Antibody Fv variants against a Drosophila DUF4806 domain-containing protein

The starting design was an antibody Fv that sat across a largely helical face of a DUF4806 domain-containing protein from Drosophila. Its light chain covered the helices, while its heavy chain also reached neighbouring loops. All structures and binding effects here are computed predictions, not measurements, and may be mistaken.

Target sequence: MVALRSEIGSIKAKVCGEIRKPKVVLPCPPLTTIEELDHFEHSLQEESFFKNVIAELMMSGEKAFDKWIRSSWRSIVSDEVARQCSWRGTEEKKCIRGLRVTLAIRTGFKERFSLEDADFDRITQKFFQYAQDRV

Starting design: VH: QVQLVQSGAEVKKPGSSVKVSCKASGYTFSNYLIHWVRQAPGQGLEWMGEILPKEGETDYNQRFKGRVTITADESTSTAYMELSSLRSEDTAVYYCARALGKNGDILAIWGQGTLVTVSS VL: DIVMTQTPLSLSVTPGQPASISCRSSQSVEFDPGINLLHWYLQKPGQSPQLLIYEASKRFSGVPDRFSGSGSGTDFTLKISRVEAEDVGVYYCMQTLFLPPTFGQGTKLEIK

Numbering runs sequentially along each chain, not by an antibody scheme. Heavy-chain Asp105, in CDR-H3, formed salt bridges with target Arg122 and Lys126, while CDR-H2 met target loop residues Arg88 and Arg97. In CDR-L1, light-chain Phe31 lay among target Arg70, Lys126, Phe127 and Tyr130. CDR-L3 stretched from target Phe65 and Asp66 to Ala118, Arg122 and Ile123.

The first mutant, heavy-chain D105Y, ranked far worse than the starting design. It replaced the carboxylate that paired with target Arg122 and Lys126 with a large neutral ring. No reliable pose emerged, so the new contacts are unknown, but lost charge pairing is a likely cause.

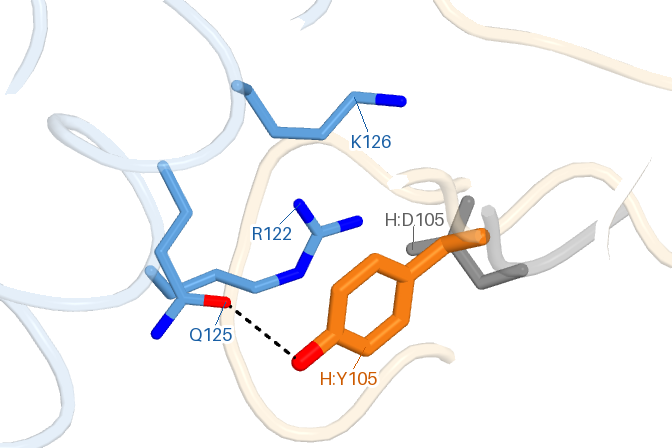
Heavy-chain D105Y, with the old side chain in gray, the new one in orange, and target Arg122, Gln125 and Lys126 in blue. These views use one predicted model apiece and draw its polar contacts as dashes; the description keeps to bonds found in a majority of the models.

Heavy-chain D105E ranked worse, and also could not be placed with confidence. Glutamate keeps the negative charge but holds it one methylene farther out, which suggests that pairing with target Arg122 and Lys126 depended on reach as well as charge.

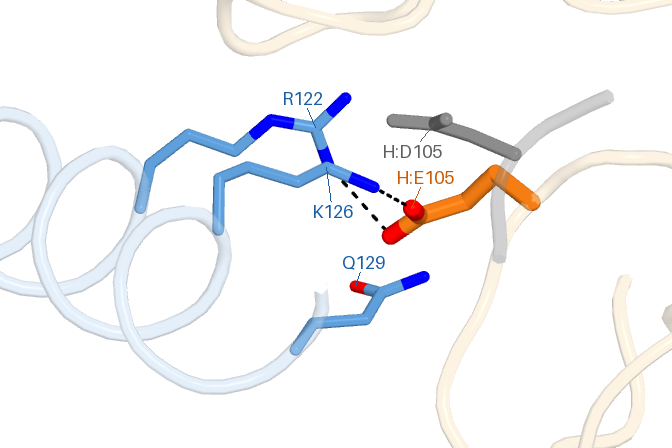
Heavy-chain D105E beside target Arg122, Lys126 and Gln129.

Combining heavy-chain D105Q with light-chain F31Y and L97I gave a mutant that ranked far worse. The substitutions neutralized the aspartate, added a hydroxyl to the ring near target Phe127, and moved the branch point of the side chain resting on target Ile123. The pose was uncertain. Losing Asp105 may have been enough, but the effects cannot be separated.

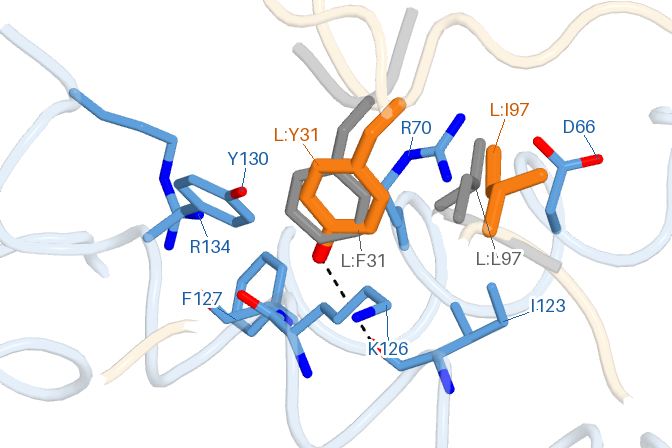
Light-chain F31Y and L97I among target Asp66, Arg70, Ile123, Lys126, Phe127 and Tyr130.

Heavy-chain L52M with light-chain E55D and L99F ranked worse. Beforehand, heavy-chain Leu52 had rested on target Arg88, light-chain Glu55 had hydrogen-bonded to target Tyr130, and light-chain Leu99 had touched target Ala118 and Arg122. A shorter acid might miss the tyrosine, or a ring might crowd the helix, but there was no dependable structure to check either idea against.

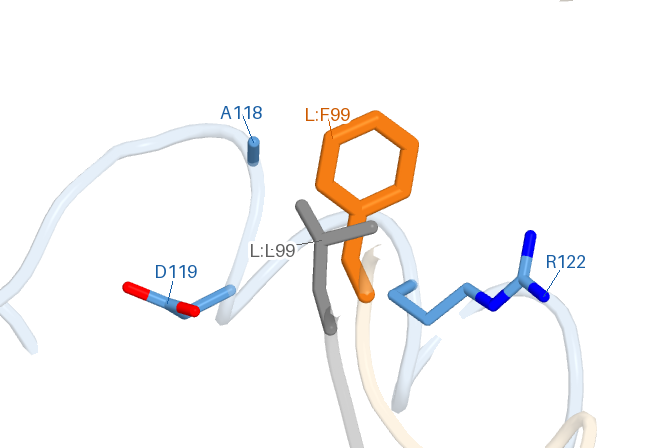
Light-chain L99F next to target Ala118, Asp119 and Arg122.

On its own, light-chain F31W ranked far worse. Phenylalanine had fitted between the target's Arg70 and Lys126 side chains and its Phe127 and Tyr130 rings. The mutant had no convincing pose, perhaps because the larger indole did not fit that space.

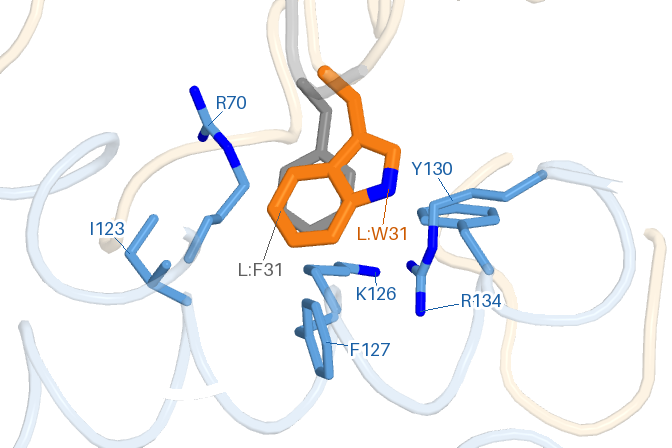
Light-chain F31W with surrounding target residues, including Arg70, Lys126, Phe127 and Tyr130.

Heavy-chain L52K ranked about level with the starting design, which remained the incumbent. Leucine's contact with target Arg88 disappeared and lysine found no lasting partner, while light-chain Phe98 picked up target Ile123. The leucine contact apparently contributed little, or its loss was offset.

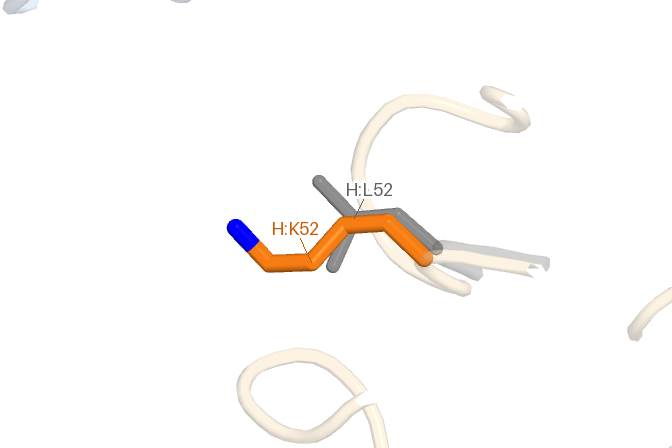
Heavy-chain L52K, with the old binder laid onto the new pose and no target residue near enough to draw.

Heavy-chain L52F ranked better and became the incumbent. Like leucine, phenylalanine lay against target Arg88, but a flat ring may offer a better surface for arginine's planar, charged end. Elsewhere, heavy-chain Glu57 gained a hydrogen bond to target Trp87, and light-chain Thr96 gained a backbone hydrogen bond to target Lys126.

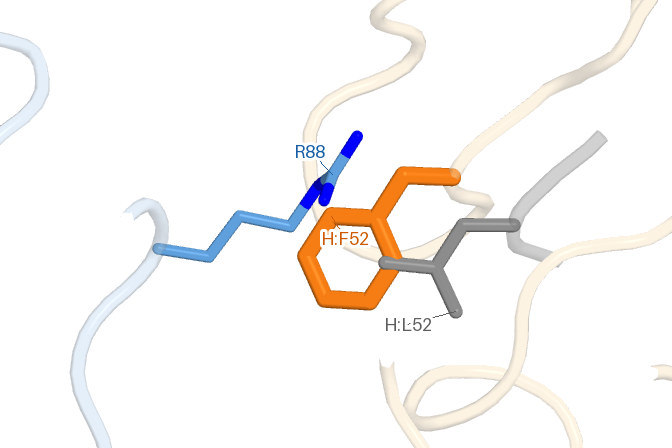
Heavy-chain L52F alongside target Arg88.

Adding heavy-chain N103D produced a mutant that ranked better, and it was carried forward with Phe52. In the incumbent, this CDR-H3 asparagine had only grazed target Arg88 and Gln129. Aspartate formed a salt bridge with the former and a backbone hydrogen bond with the latter. The gain plausibly came from adding a complementary charge with almost no change in shape.

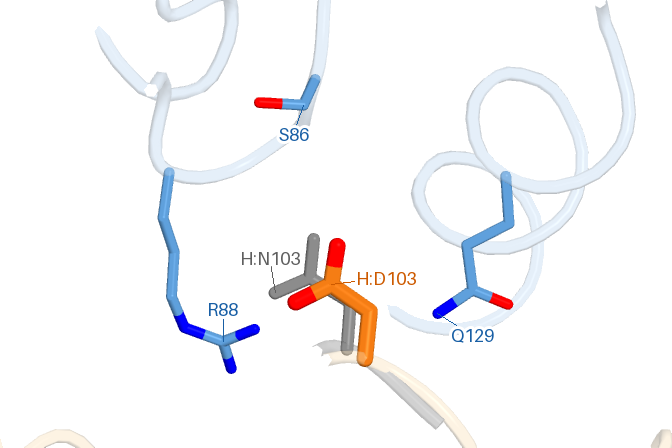
Heavy-chain N103D near target Ser86, Arg88 and Gln129.

Heavy-chain F52L, G56D and D103N together ranked far worse. This mutant undid both retained substitutions, removing the ring and the acid that had met target Arg88, and gave no trustworthy pose. Heavy-chain Gly56 had made no steady target contact. Replacing a flexible glycine might have strained CDR-H2, although its share of the loss is unknown.

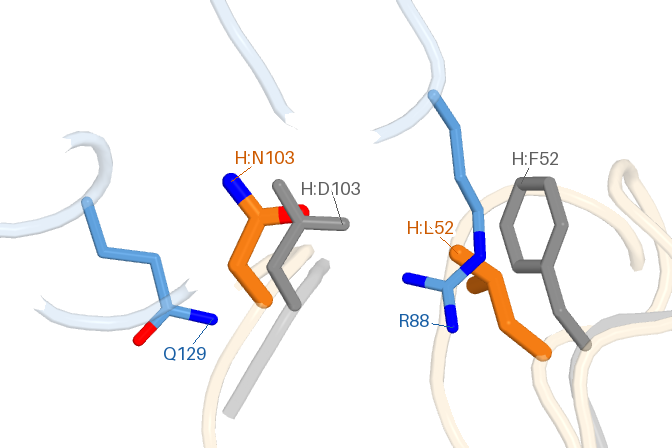
Heavy-chain D103N and F52L with target Arg88 and Gln129, the mutant laid onto the earlier design's pose.

Heavy-chain G104S and L107A with light-chain L97Y ranked better, and all three entered the incumbent. Light-chain Tyr97 kept leucine's contact with target Ile123 and its backbone hydrogen bond to target Arg122, and also lay against and hydrogen-bonded to target Asp66. Heavy-chain position 104 still only brushed target Gln129, and position 107 still had no stable partner on the target.

Heavy-chain Leu33 now touched target Arg88, and light-chain Phe31 reached target Ile123. Against that, heavy-chain Glu57 came near the like-charged target Asp121, and salt bridges were lost from heavy-chain Asp103 to target Arg88 and from light-chain Asp32 to target Arg74. The tyrosine made the most visible change, but the heavy-chain substitutions could have reshaped CDR-H3, so the credit belongs to the set.

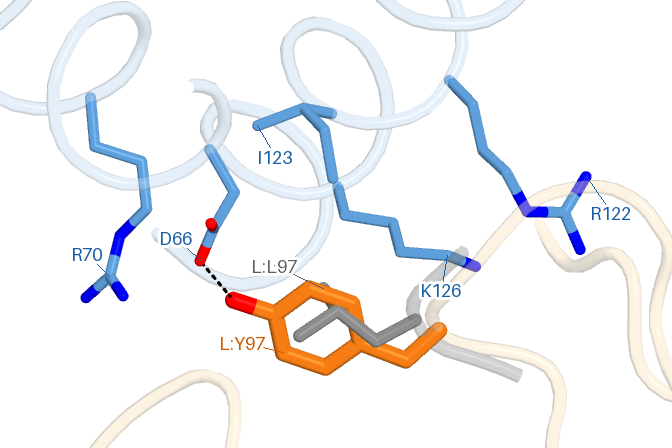
Light-chain L97Y with target Asp66, Arg70, Arg122, Ile123 and Lys126.

Heavy-chain L33Y left the ranking essentially unchanged and was not kept. In CDR-H1, tyrosine exchanged leucine's packing against target Arg88 for hydrogen bonds to target Arg88 and Gln125. Heavy-chain Glu55 also paired with that arginine, and light-chain Asp32 switched from target Arg70 to Arg74. The new polar contacts may only have repaid the cost of displacing water.

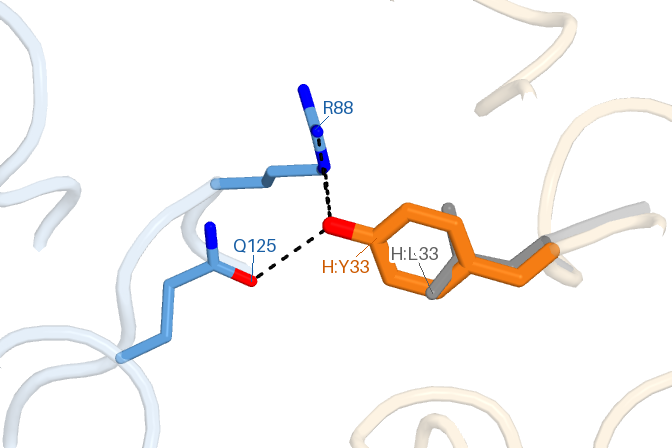
Heavy-chain L33Y beside target Arg88 and Gln125.

The mutant carrying heavy-chain D105Y with light-chain D32Q and Y97D ranked far worse. Heavy-chain Tyr105 leaned on target Arg122 and Gln125 without the aspartate's salt bridges. Light-chain Gln32 made hydrogen bonds to target Arg134 and the Tyr130 backbone in place of salt bridges to target Arg70 and Arg134. Light-chain Asp97 paired with target Lys126 but left target Asp66 and Ile123. A new bridge from heavy-chain Glu50 to target Arg122 did not rescue the mutant. D105Y had been very costly alone, so this result says little about the other substitutions.

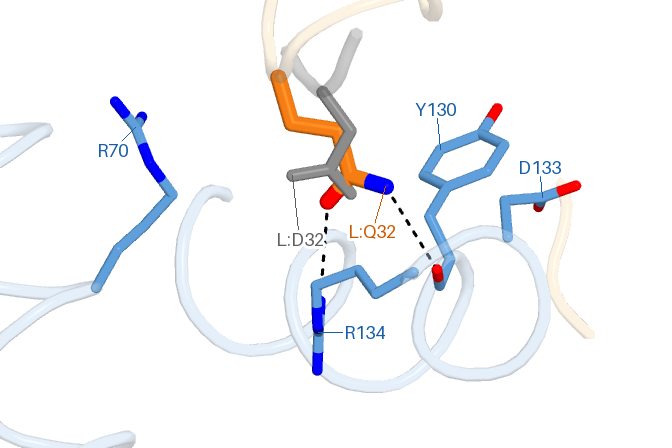
Light-chain D32Q among target Arg70, Tyr130, Asp133 and Arg134.

Light-chain F31L ranked about the same, and the incumbent stayed. Leucine preserved the backbone hydrogen bond to target Arg70 and the packing against target Arg70 and Lys126, and touched target Tyr130 instead of Ile123 and Phe127. Light-chain Phe98 and Leu99 gained contacts with target Arg122, while heavy-chain Leu33 left target Arg88. An aromatic ring therefore seemed dispensable at position 31.

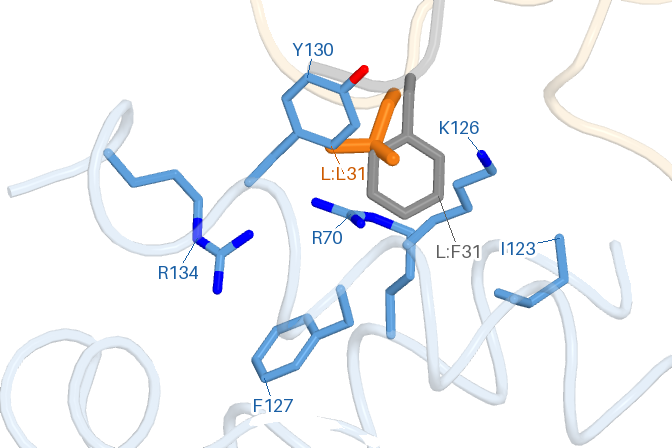
Light-chain F31L with target Arg70, Ile123, Lys126, Phe127 and Tyr130.

With light-chain Y97R, the design ranked far worse. Arginine formed a salt bridge with target Asp66, but it brought positive charge close to target Arg70 and gave up tyrosine's contacts with target Ile123 and Arg122. Light-chain Phe98 also came away from target Phe65. Repulsion and lost packing probably outweighed the new ion pair.

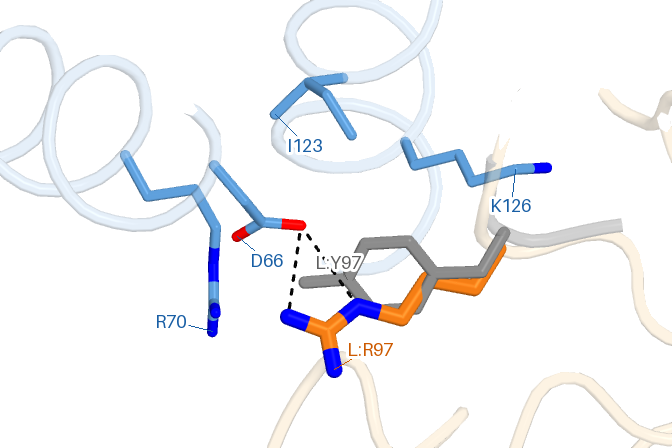
Light-chain Y97R near target Asp66, Arg70, Ile123 and Lys126.

Light-chain F31E ranked on a par with the incumbent and was not adopted. Glutamate retained the backbone hydrogen bond to target Arg70 and still lay along target Arg70 and Lys126. It traded contact with target Ile123 and Phe127 for salt bridges to target Arg70 and Arg134. Its neighbour, light-chain Asp32, lost target Arg134 and gained Arg74, so the charge pairing was partly redistributed, and gains and losses may have cancelled.

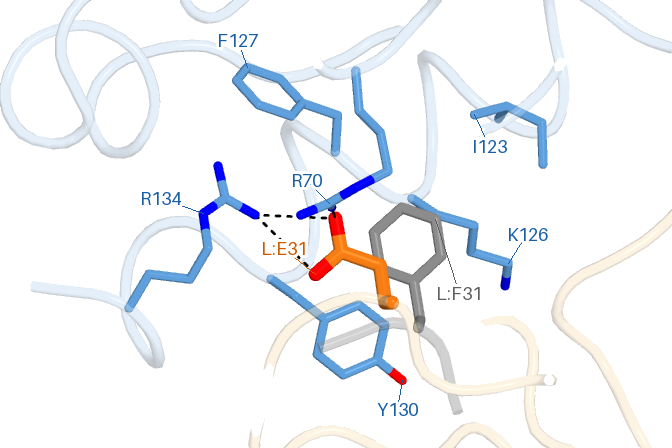
Light-chain F31E amid target residues including Arg70, Lys126, Phe127 and Arg134.

Heavy-chain F52L and D105R with light-chain T96L ranked far worse. Heavy-chain Arg105 touched target Arg122 and hydrogen-bonded to target Gln125, but put a positive charge near target Arg88 and Arg122. Heavy-chain Leu52 still met target Arg88, while light-chain Leu96 kept the backbone hydrogen bond to target Lys126 and lost that to Arg122. The charge reversal is the likeliest cause, given the other replacements of Asp105, though it was not tested alone.

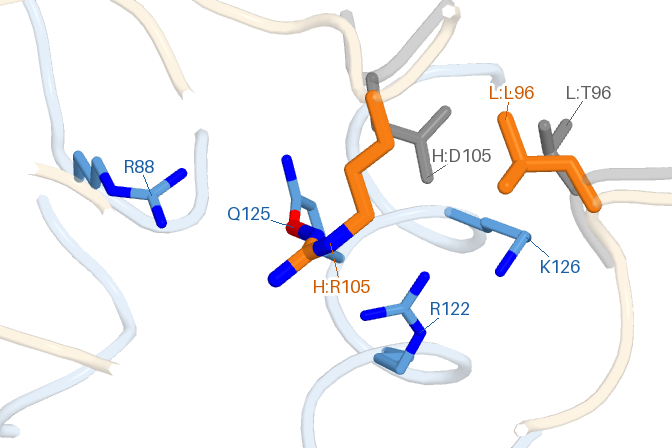
Heavy-chain D105R and light-chain T96L with target Arg88, Arg122, Gln125 and Lys126.

The best design overall carried heavy-chain L52F, N103D, G104S and L107A with light-chain L97Y. It ranked far better than the starting design, and its interface was predicted with confidence.

Final design: VH: QVQLVQSGAEVKKPGSSVKVSCKASGYTFSNYLIHWVRQAPGQGLEWMGEIFPKEGETDYNQRFKGRVTITADESTSTAYMELSSLRSEDTAVYYCARALGKDSDIAAIWGQGTLVTVSS VL: DIVMTQTPLSLSVTPGQPASISCRSSQSVEFDPGINLLHWYLQKPGQSPQLLIYEASKRFSGVPDRFSGSGSGTDFTLKISRVEAEDVGVYYCMQTYFLPPTFGQGTKLEIK

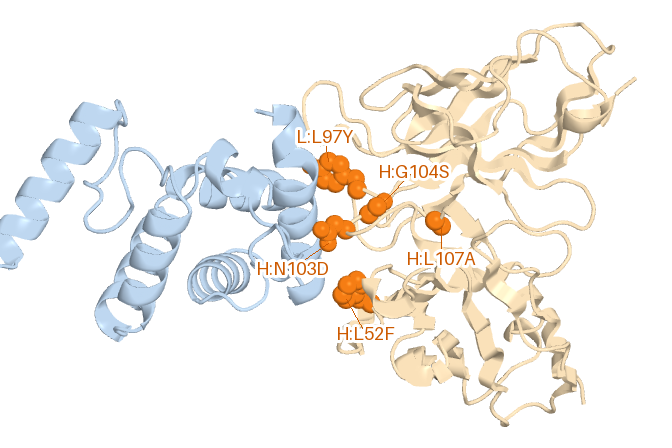
The final complex, with the target in pale blue, the binder in pale orange, and side chains that differ from the start as orange spheres.

Against this arginine-rich site, the predictions favored a binder with well-placed acids and a few aromatic rings. The clearest preference was for aspartate at heavy-chain 105, facing target Arg122 and Lys126: every mutant that replaced it ranked worse or far worse, even with glutamate. Near target Arg88, they favored phenylalanine at heavy-chain 52 and aspartate at heavy-chain 103, although the latter's salt bridge did not persist. Tyrosine at light-chain 97, spanning target Asp66 and Ile123, was favored in company with heavy-chain Ser104 and Ala107. Heavy-chain Glu55 and Glu57 and light-chain Asp32 supplied further salt bridges, but none was varied alone.

Light-chain 31 appeared limited more by size than by chemistry, accepting phenylalanine, leucine or glutamate. The predictions argued against tryptophan there, against arginine at light-chain 97, and against lengthening, neutralizing or reversing the acid at heavy-chain 105.